Utp24 minibinder: mutations at the arginine-rich face

One arginine stands out on the chosen face of Utp24: it closes a long helix, and several side chains of the starting binder crowd around it. The target is the 30S processome protein Utp24 from a Thermoprotei archaeon, and the binder is a 66-residue minibinder. Every structure here was modelled, and every outcome reflects a computed prediction, not a measured affinity.

Target, Utp24: MTLMGRARYVVLLDTNFLMLPSHERVNVFASVEECLQLRPRFAVLRSTVEELRRIASEGGPKERRAALLGLELVERCGVELVDDSAIPGDSADDKIVEYARGTLRRGDKLVVATNDRELRRRLRELGVPVILYRERDHRVWLDGEV

Starting binder: MSEEEQIRAIFEAFEPYLFSAPPDEPEATRREIEERARSLGASPEVTEMFLNFFDQVQEYQARRRQ

Modelled complex:
């Protein structure tokens, strides 16, 4: 709960963003809070967690370590789990876009954290801000406004 | 023991540190985590991953207490 006592932004994290702590040695939560200058609620889709679980069991060594760390961060850092069983979509990206459409219809505040360029394009067309990680700067950037 | 099994064992060993109240002496707790990882045969890479995990969780929980 924040000092403002009102609805906060939700930051929806994709699979690859949750693997950054291992791959890049970056504190994703701190970086996002610094970037936004606010304390959002962090969330993931159930499909994202299932993808991490698949990577943790079936991936190469580096990917498995990254996925295991990501899963533990979700568990330990108060990341909200979104049940996406009712969200339509043939792919994870489709579900994220449909989640964003639903959020916008309700007037809720959303940012999506992703480095996927096509997903970023689709979200920005909806007016949803996107946080992306830039390796050259070792930091996250906000595309859009909060 | 495979790397995955080592990682699982270390995560299980870390669980008590994460469910209890924040440690009074984080640096001492960090050293305990490092020592336990070594006793389980973890590589330097895996050990560093767990120390980074500990630091991130502690920092995040501290931010939420402010």

That arginine is the target's Arg76. On the same target helix lie Arg65, Leu68, Leu69, Glu72 and Leu73, a greasy strip with charges along it. Nearby are a loop with Arg25 and Asn27, a helix with Phe29, Ala30, Glu33 and Glu34, and Arg39 on another loop. The binder covered this face with its helices 1 and 3. Each mutant below was built on the current lead, which at first was the starting design.

Mutant 1. E15R changed a residue on binder helix 1. Glu15 had packed on the target's Arg76 and formed a salt bridge with it. Per the model, binding relative to the current lead moved neither up nor down, so the lead stayed as it was. Arg15 still packed on Arg76, but the binder's pose shifted, and Phe11 now reached Arg76 too. These added contacts may have offset the lost salt bridge.

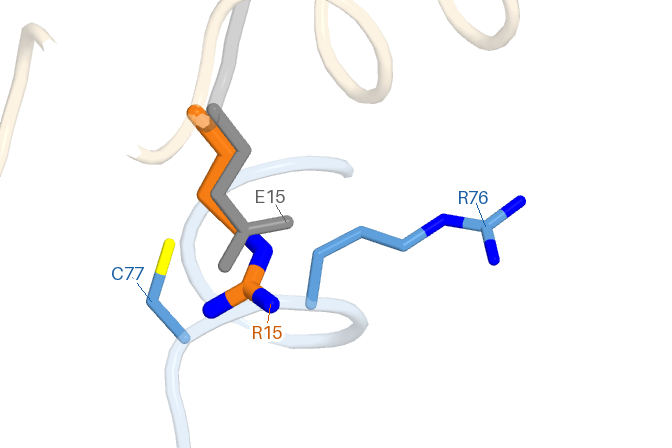
E15R with the target's Arg76 and Cys77; the old side chain is gray, the new one orange and the target's residues blue, with the old binder laid onto the new pose. These views use one predicted model apiece and draw its polar contacts as dashes; the discussion ignores those that don't recur across predictions.

Mutant 2. Three mutations on helix 3 came together: V46F, Q56V and E59D. Val46 had hardly met the target's Arg65, Gln56 had packed on Asn27, and Glu59 had hydrogen-bonded to Asn27. With all three, the binder was predicted to end up binding better than the current lead, and they were carried forward. Phe46 packed on Arg65 and Leu69, Val56 on Pro21, Asn27 and Phe29, and Asp59 kept its hydrogen bond. More nonpolar contact probably helped, but the shares of the three cannot be separated.

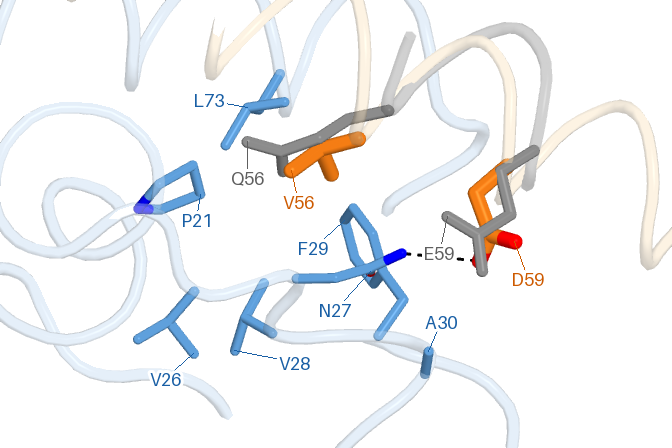
Q56V and E59D beside the target's Asn27, Phe29 and neighboring residues.

Mutant 3. N52E replaced a helix 3 residue that had packed on the target's Arg25 and hydrogen-bonded to it. After the mutation, the binder was expected to hold on to the target more loosely than the current lead did, and Asn52 was kept. The model did not settle on a reliable placement for Glu52. An acid near an arginine might have been expected to suit, so the contacts leave this result unexplained.

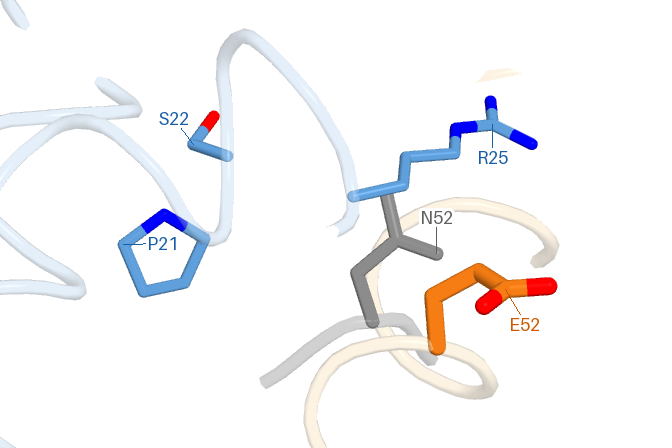
N52E near the target's Pro21, Ser22 and Arg25.

Mutant 4. F46W enlarged the aromatic ring on helix 3 that had packed on the target's Arg65 and Leu69. For the target, the predicted verdict was no effect relative to the current lead, which kept Phe46. Trp46 packed on the same two residues. Elsewhere, Asn52 gained a hydrogen bond to the backbone of Ser22, and Asp55 a salt bridge with Arg25. Either aromatic ring seemed able to fill this spot.

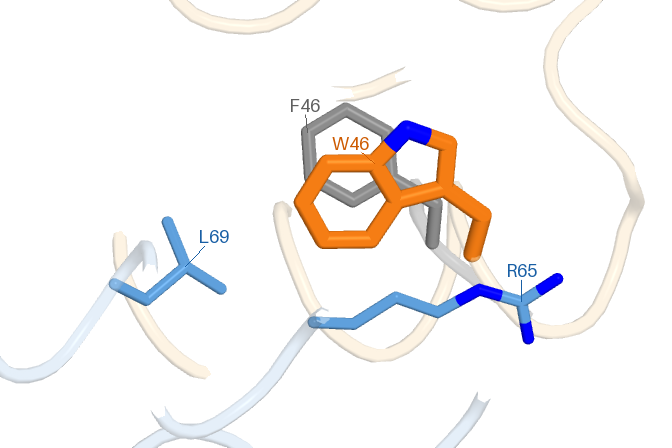
F46W against the target's Arg65 and Leu69.

Mutant 5. M49Y altered a helix 3 residue that had packed on the target's Ser22, Arg65 and Ala66. Due to the mutation, the interaction was predicted to be undermined relative to the current lead, so Met49 remained. Tyr49 still met Ser22 and Arg65 but lost Ala66. The bulkier, stiffer ring perhaps fitted this position less well.

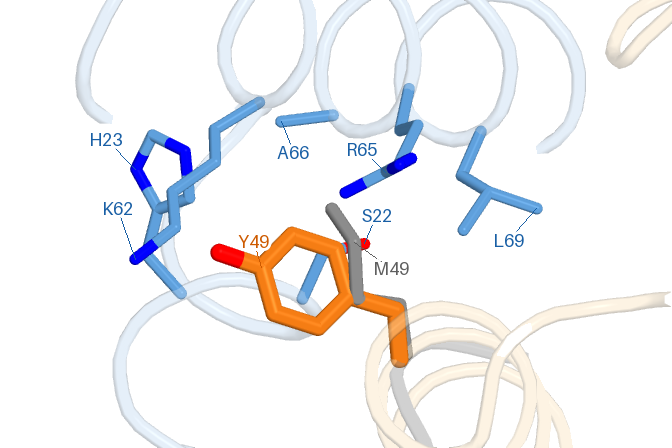
M49Y among the target's Ser22, Arg65, Ala66 and neighboring residues.

Mutant 6. Y60F removed one hydroxyl group from helix 3. Tyr60 had packed on the target's Phe29 and Cys77, and its side chain had hydrogen-bonded to the backbone of Cys77. With the mutation introduced, binding was predicted to improve on the current lead, and Phe60 was carried forward. The hydrogen bond was gone, but the ring now packed on Phe42 as well as Phe29 and Cys77. A fully nonpolar ring probably suited these greasy surroundings better.

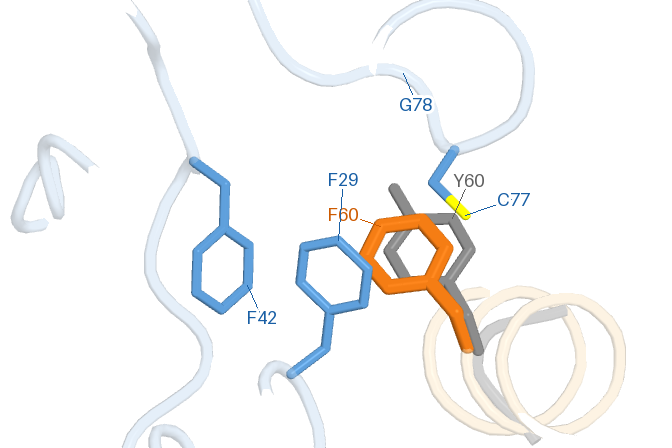
Y60F facing the target's Phe29, Phe42 and Cys77.

Mutant 7. R63Y changed a residue near the end of helix 3. Arg63 had packed on the target's Ala30, formed salt bridges with Glu33 and Glu34, and made a hydrogen bond from its own backbone to Arg39. Per the model, binding moved downward from the current lead, which kept Arg63. Tyr63 packed on Glu33 and Arg39 but carried no positive charge to pair with the two glutamates, the likeliest reason for the loss.

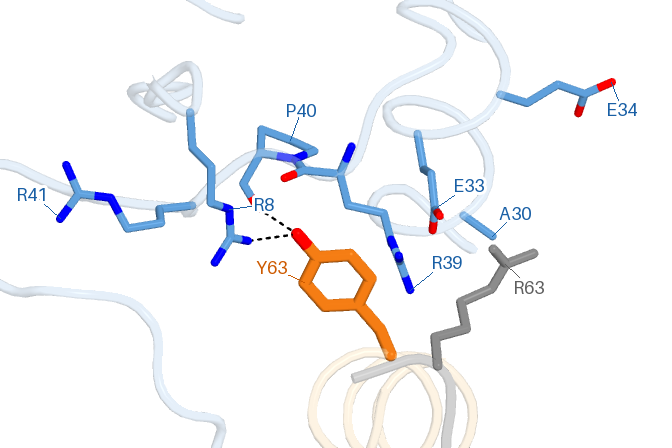
R63Y near the target's Glu33, Glu34 and Arg39.

Mutant 8. N52F returned to the helix 3 position tried in Mutant 3. In the current lead, Asn52 packed on the target's Arg25. With phenylalanine there, the binder was predicted to end up binding better, and the mutation was carried forward. Phe52 packed on Pro21, Arg25 and Val26, although Glu3 lost a salt bridge with Arg64 and Phe19 its contact with Arg76. A large nonpolar ring probably covered this patch better than a small polar side chain.

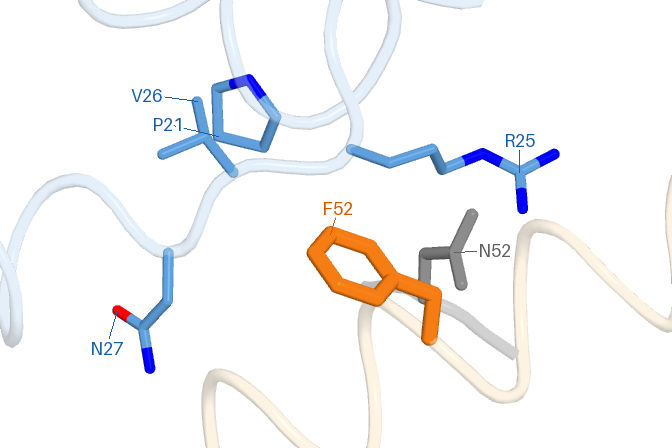
N52F over the target's Pro21, Arg25 and Val26.

Mutant 9. E15Y revisited helix 1, where Glu15 now only brushed the target's Arg76. After the mutation, the binder was modelled as holding on more loosely than the current lead did, so Glu15 stayed. Tyr15 did pack on Arg76, but Val57 lost its contact there and Gln61 lost its hydrogen bond to that residue's backbone. The ring may have displaced better-placed neighbors.

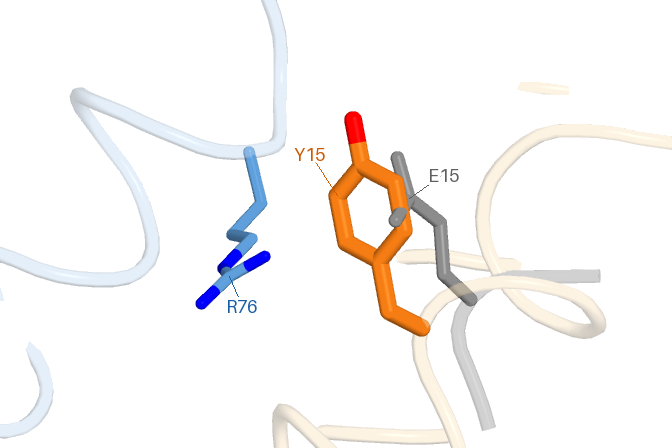
E15Y beside the target's Arg76.

Mutant 10. E3R reversed the charge of a helix 1 residue that had packed on the target's Arg65 and formed a salt bridge with it. For the target, the mutation was predicted to be unfavorable compared with the current lead, and Glu3 was kept. Arg3 put a like charge close to Arg65, and Ile7 lost contacts with Leu69 and Glu72. Repulsion between the two arginines is the likely cause.

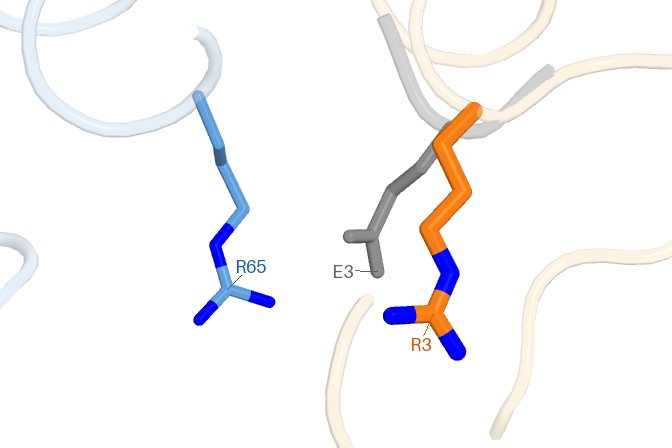
E3R close to the target's Arg65, with the old binder laid onto the new pose.

Mutant 11. R63H tested another side chain where Arg63 had packed on the target's Ala30, paired with Glu33 and hydrogen-bonded through its backbone to Arg39. Due to the mutation, the interaction was expected to be undermined relative to the current lead, which kept Arg63. His63 retained only the backbone hydrogen bond to Arg39. Losing the salt bridge probably mattered most.

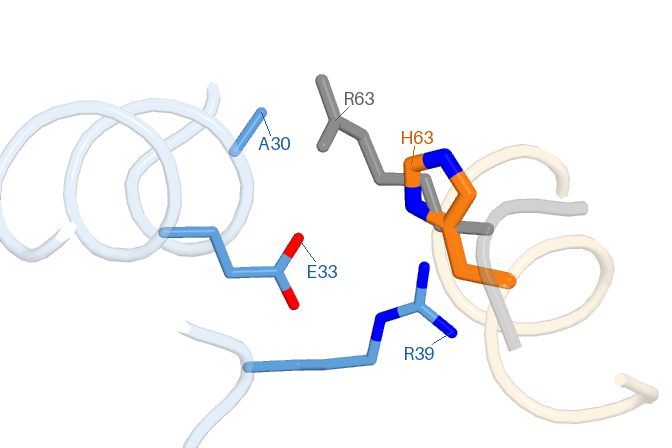
R63H near the target's Ala30, Glu33 and Arg39.

Mutant 12. F11D swapped a helix 1 ring that had packed on the target's Glu72 and Arg76 for a short acid. With it introduced, binding was predicted to weaken against the current lead, so Phe11 remained. Asp11 formed a salt bridge with Arg65, but Ile7 lost contact with Leu68 and Leu69. The new ion pair apparently did not repay the lost packing.

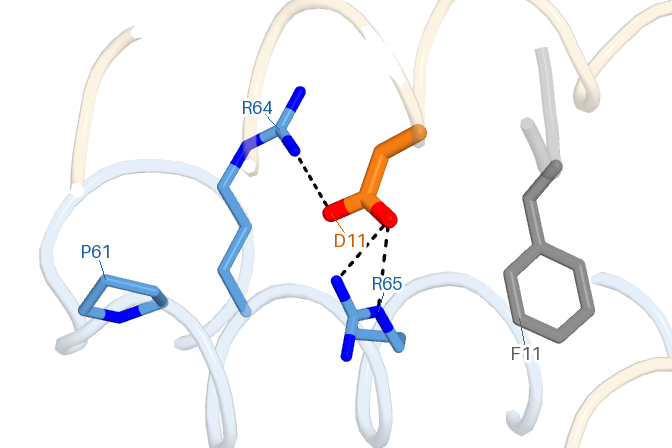
F11D near the target's Pro61, Arg64 and Arg65, with the old binder laid onto the new pose.

Mutant 13. M49D placed an acid on helix 3 where Met49 had packed on the target's Ser22, Arg25, Arg65 and Leu69. Per the model, binding moved upward from the current lead, and Asp49 was carried forward. It formed salt bridges with both Arg25 and Arg65. A negative charge between two arginines probably outweighed the nonpolar contact given up.

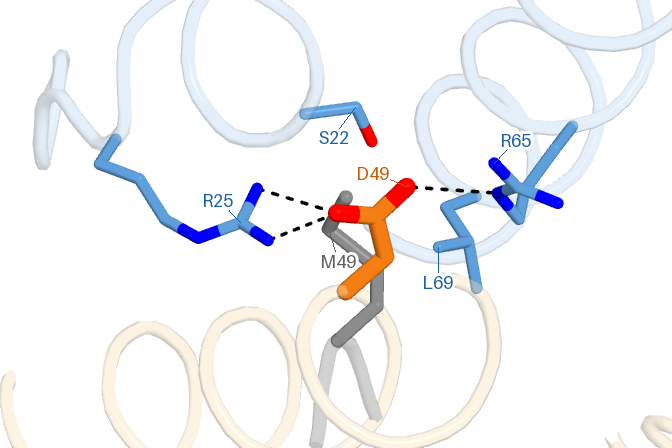
M49D between the target's Arg25 and Arg65, with Ser22 and Leu69 also drawn.

Mutant 14. R63L put a nonpolar side chain where Arg63 had packed on the target's Ala30, paired with Glu33 and Glu34, and hydrogen-bonded through its backbone to Arg39. The binder was predicted to end up binding worse than the current lead, and Arg63 stayed. Leu63 kept only the backbone hydrogen bond. It offered the glutamates no charge, which probably explains the drop.

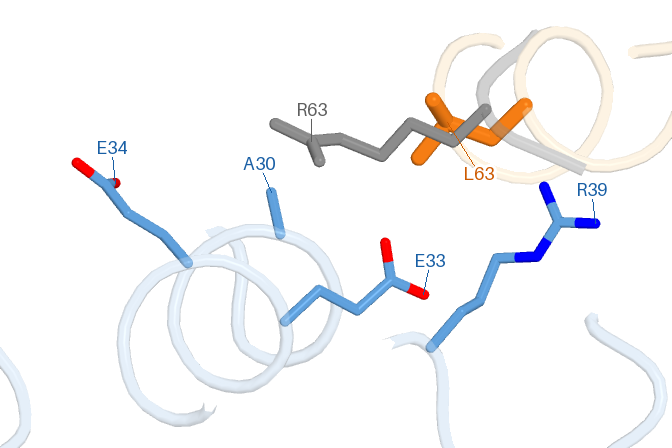
R63L near the target's Ala30, Glu33, Glu34 and Arg39.

Mutant 15. E3D shortened the helix 1 acid that had packed on the target's Arg65 and paired with it. After the mutation, the binder was expected to hold on more loosely than the current lead did, so Glu3 was kept. Asp3 only grazed Pro61 and Leu68, and the salt bridge vanished. The charge was the same, but the shorter side chain probably could not reach.

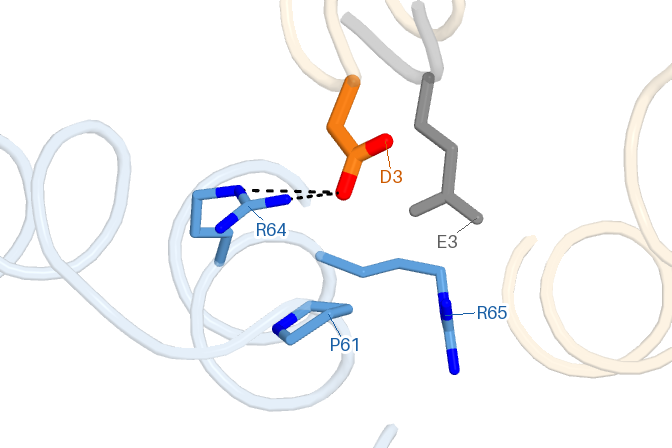
E3D near the target's Pro61, Arg64 and Arg65.

Mutant 16. V56Y enlarged a helix 3 residue that had packed on the target's Asn27, Phe29 and Leu73. For the target, the mutation was predicted to be strongly unfavorable, far worse than the current lead, which kept Val56. Yet Tyr56 kept those contacts, added Pro21, and hydrogen-bonded to the backbone of Val28 and Phe29. The contacts do not explain so large a drop; crowding by the bigger side chain is one possibility.

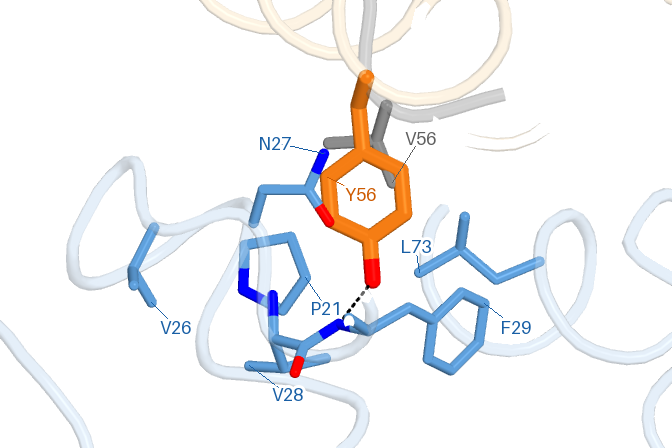
V56Y among the target's Asn27, Val28, Phe29 and Leu73.

Mutant 17. E3S removed the charge from the helix 1 residue that had packed on the target's Arg65 and paired with it. Due to the mutation, the interaction was predicted to be undermined relative to the current lead, and Glu3 stayed. Ser3 made only marginal contact with Arg64 and Leu68, while Asp49 stopped packing on Arg65. A small, neutral side chain could not replace the salt bridge, the probable reason for the loss.

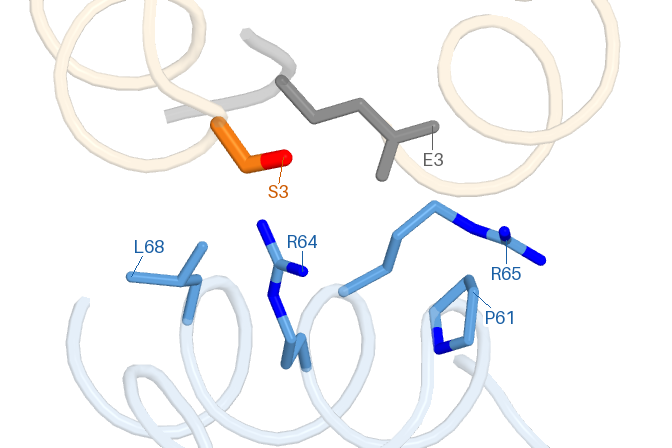
E3S near the target's Arg64, Arg65 and Leu68.

Mutant 18. R63Y was tried again, now in a lead carrying Phe52 and Asp49. Arg63 still packed on the target's Ala30, paired with Glu33 and Glu34, and hydrogen-bonded through its backbone to Arg39. With tyrosine introduced, binding was predicted to weaken greatly compared with the current lead, which kept Arg63. Tyr63 packed on and hydrogen-bonded to Arg39, but both salt bridges were lost, again the likeliest cause.

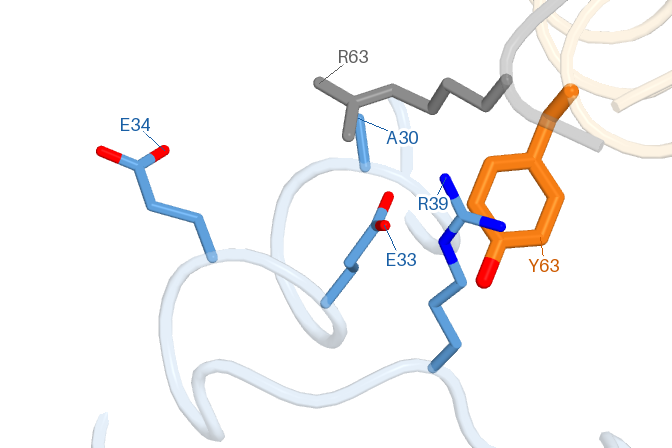
R63Y in the later lead, near the target's Glu33, Glu34 and Arg39.

Mutant 19. Q6L changed a helix 1 residue with no lasting contact to the target. Per the model, binding moved upward from the current lead, and Leu6 was carried forward. It made no lasting contact with the target either, so the interface does not explain the gain.

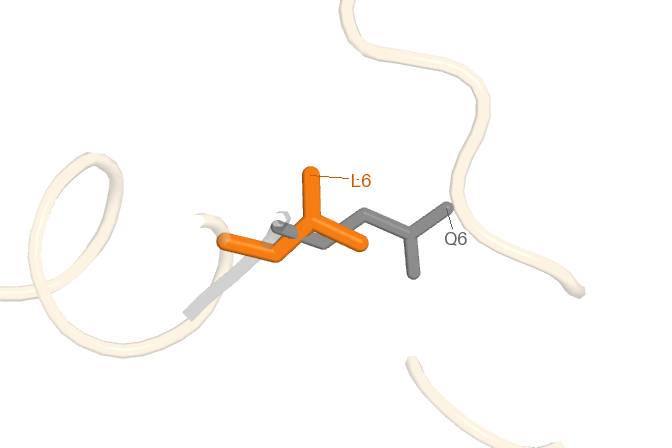
Q6L on binder helix 1, with no target residue close enough to be drawn.

The overall best was the lead after this last mutant, carrying Q6L, V46F, M49D, N52F, Q56V, E59D and Y60F. It was predicted to bind far better than the starting design.

Final binder: MSEEELIRAIFEAFEPYLFSAPPDEPEATRREIEERARSLGASPEFTEDFLFFFDVVQDFQARRRQ

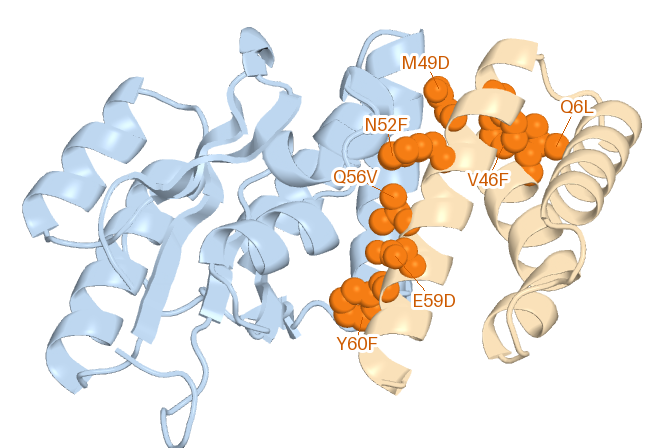
The whole final complex, with the target pale blue, the binder pale orange and the side chains that differ from the start as orange spheres.

What this target wants from a binder

The predictions favored acids placed to meet the target's arginines. Position 3 needed glutamate: arginine, aspartate and serine all fared worse, so both charge and length seemed to count. At position 49, aspartate, reaching Arg25 and Arg65, did better than methionine, and tyrosine did worse. An acid was not welcome everywhere, however: glutamate at 52 and aspartate at 11 both lost ground. Position 15 tolerated arginine in place of glutamate in the starting design, but tyrosine later fared worse.

Position 63 called for arginine, opposite Glu33 and Glu34; tyrosine, histidine and leucine all weakened predicted binding.

Nonpolar side chains suited the rest of the site. Phenylalanine was favored at 52, over Pro21 and Val26, and at 60, against Phe29 and Phe42, where it did better than tyrosine. Phenylalanine at 11 was worth keeping. At 46, phenylalanine and tryptophan were predicted to be equivalent. Valine at 56 should not be enlarged to tyrosine, even for extra hydrogen bonds. Phe46, Val56 and Asp59 arrived together, so their separate benefits remain unknown, as does the reason leucine helped at position 6.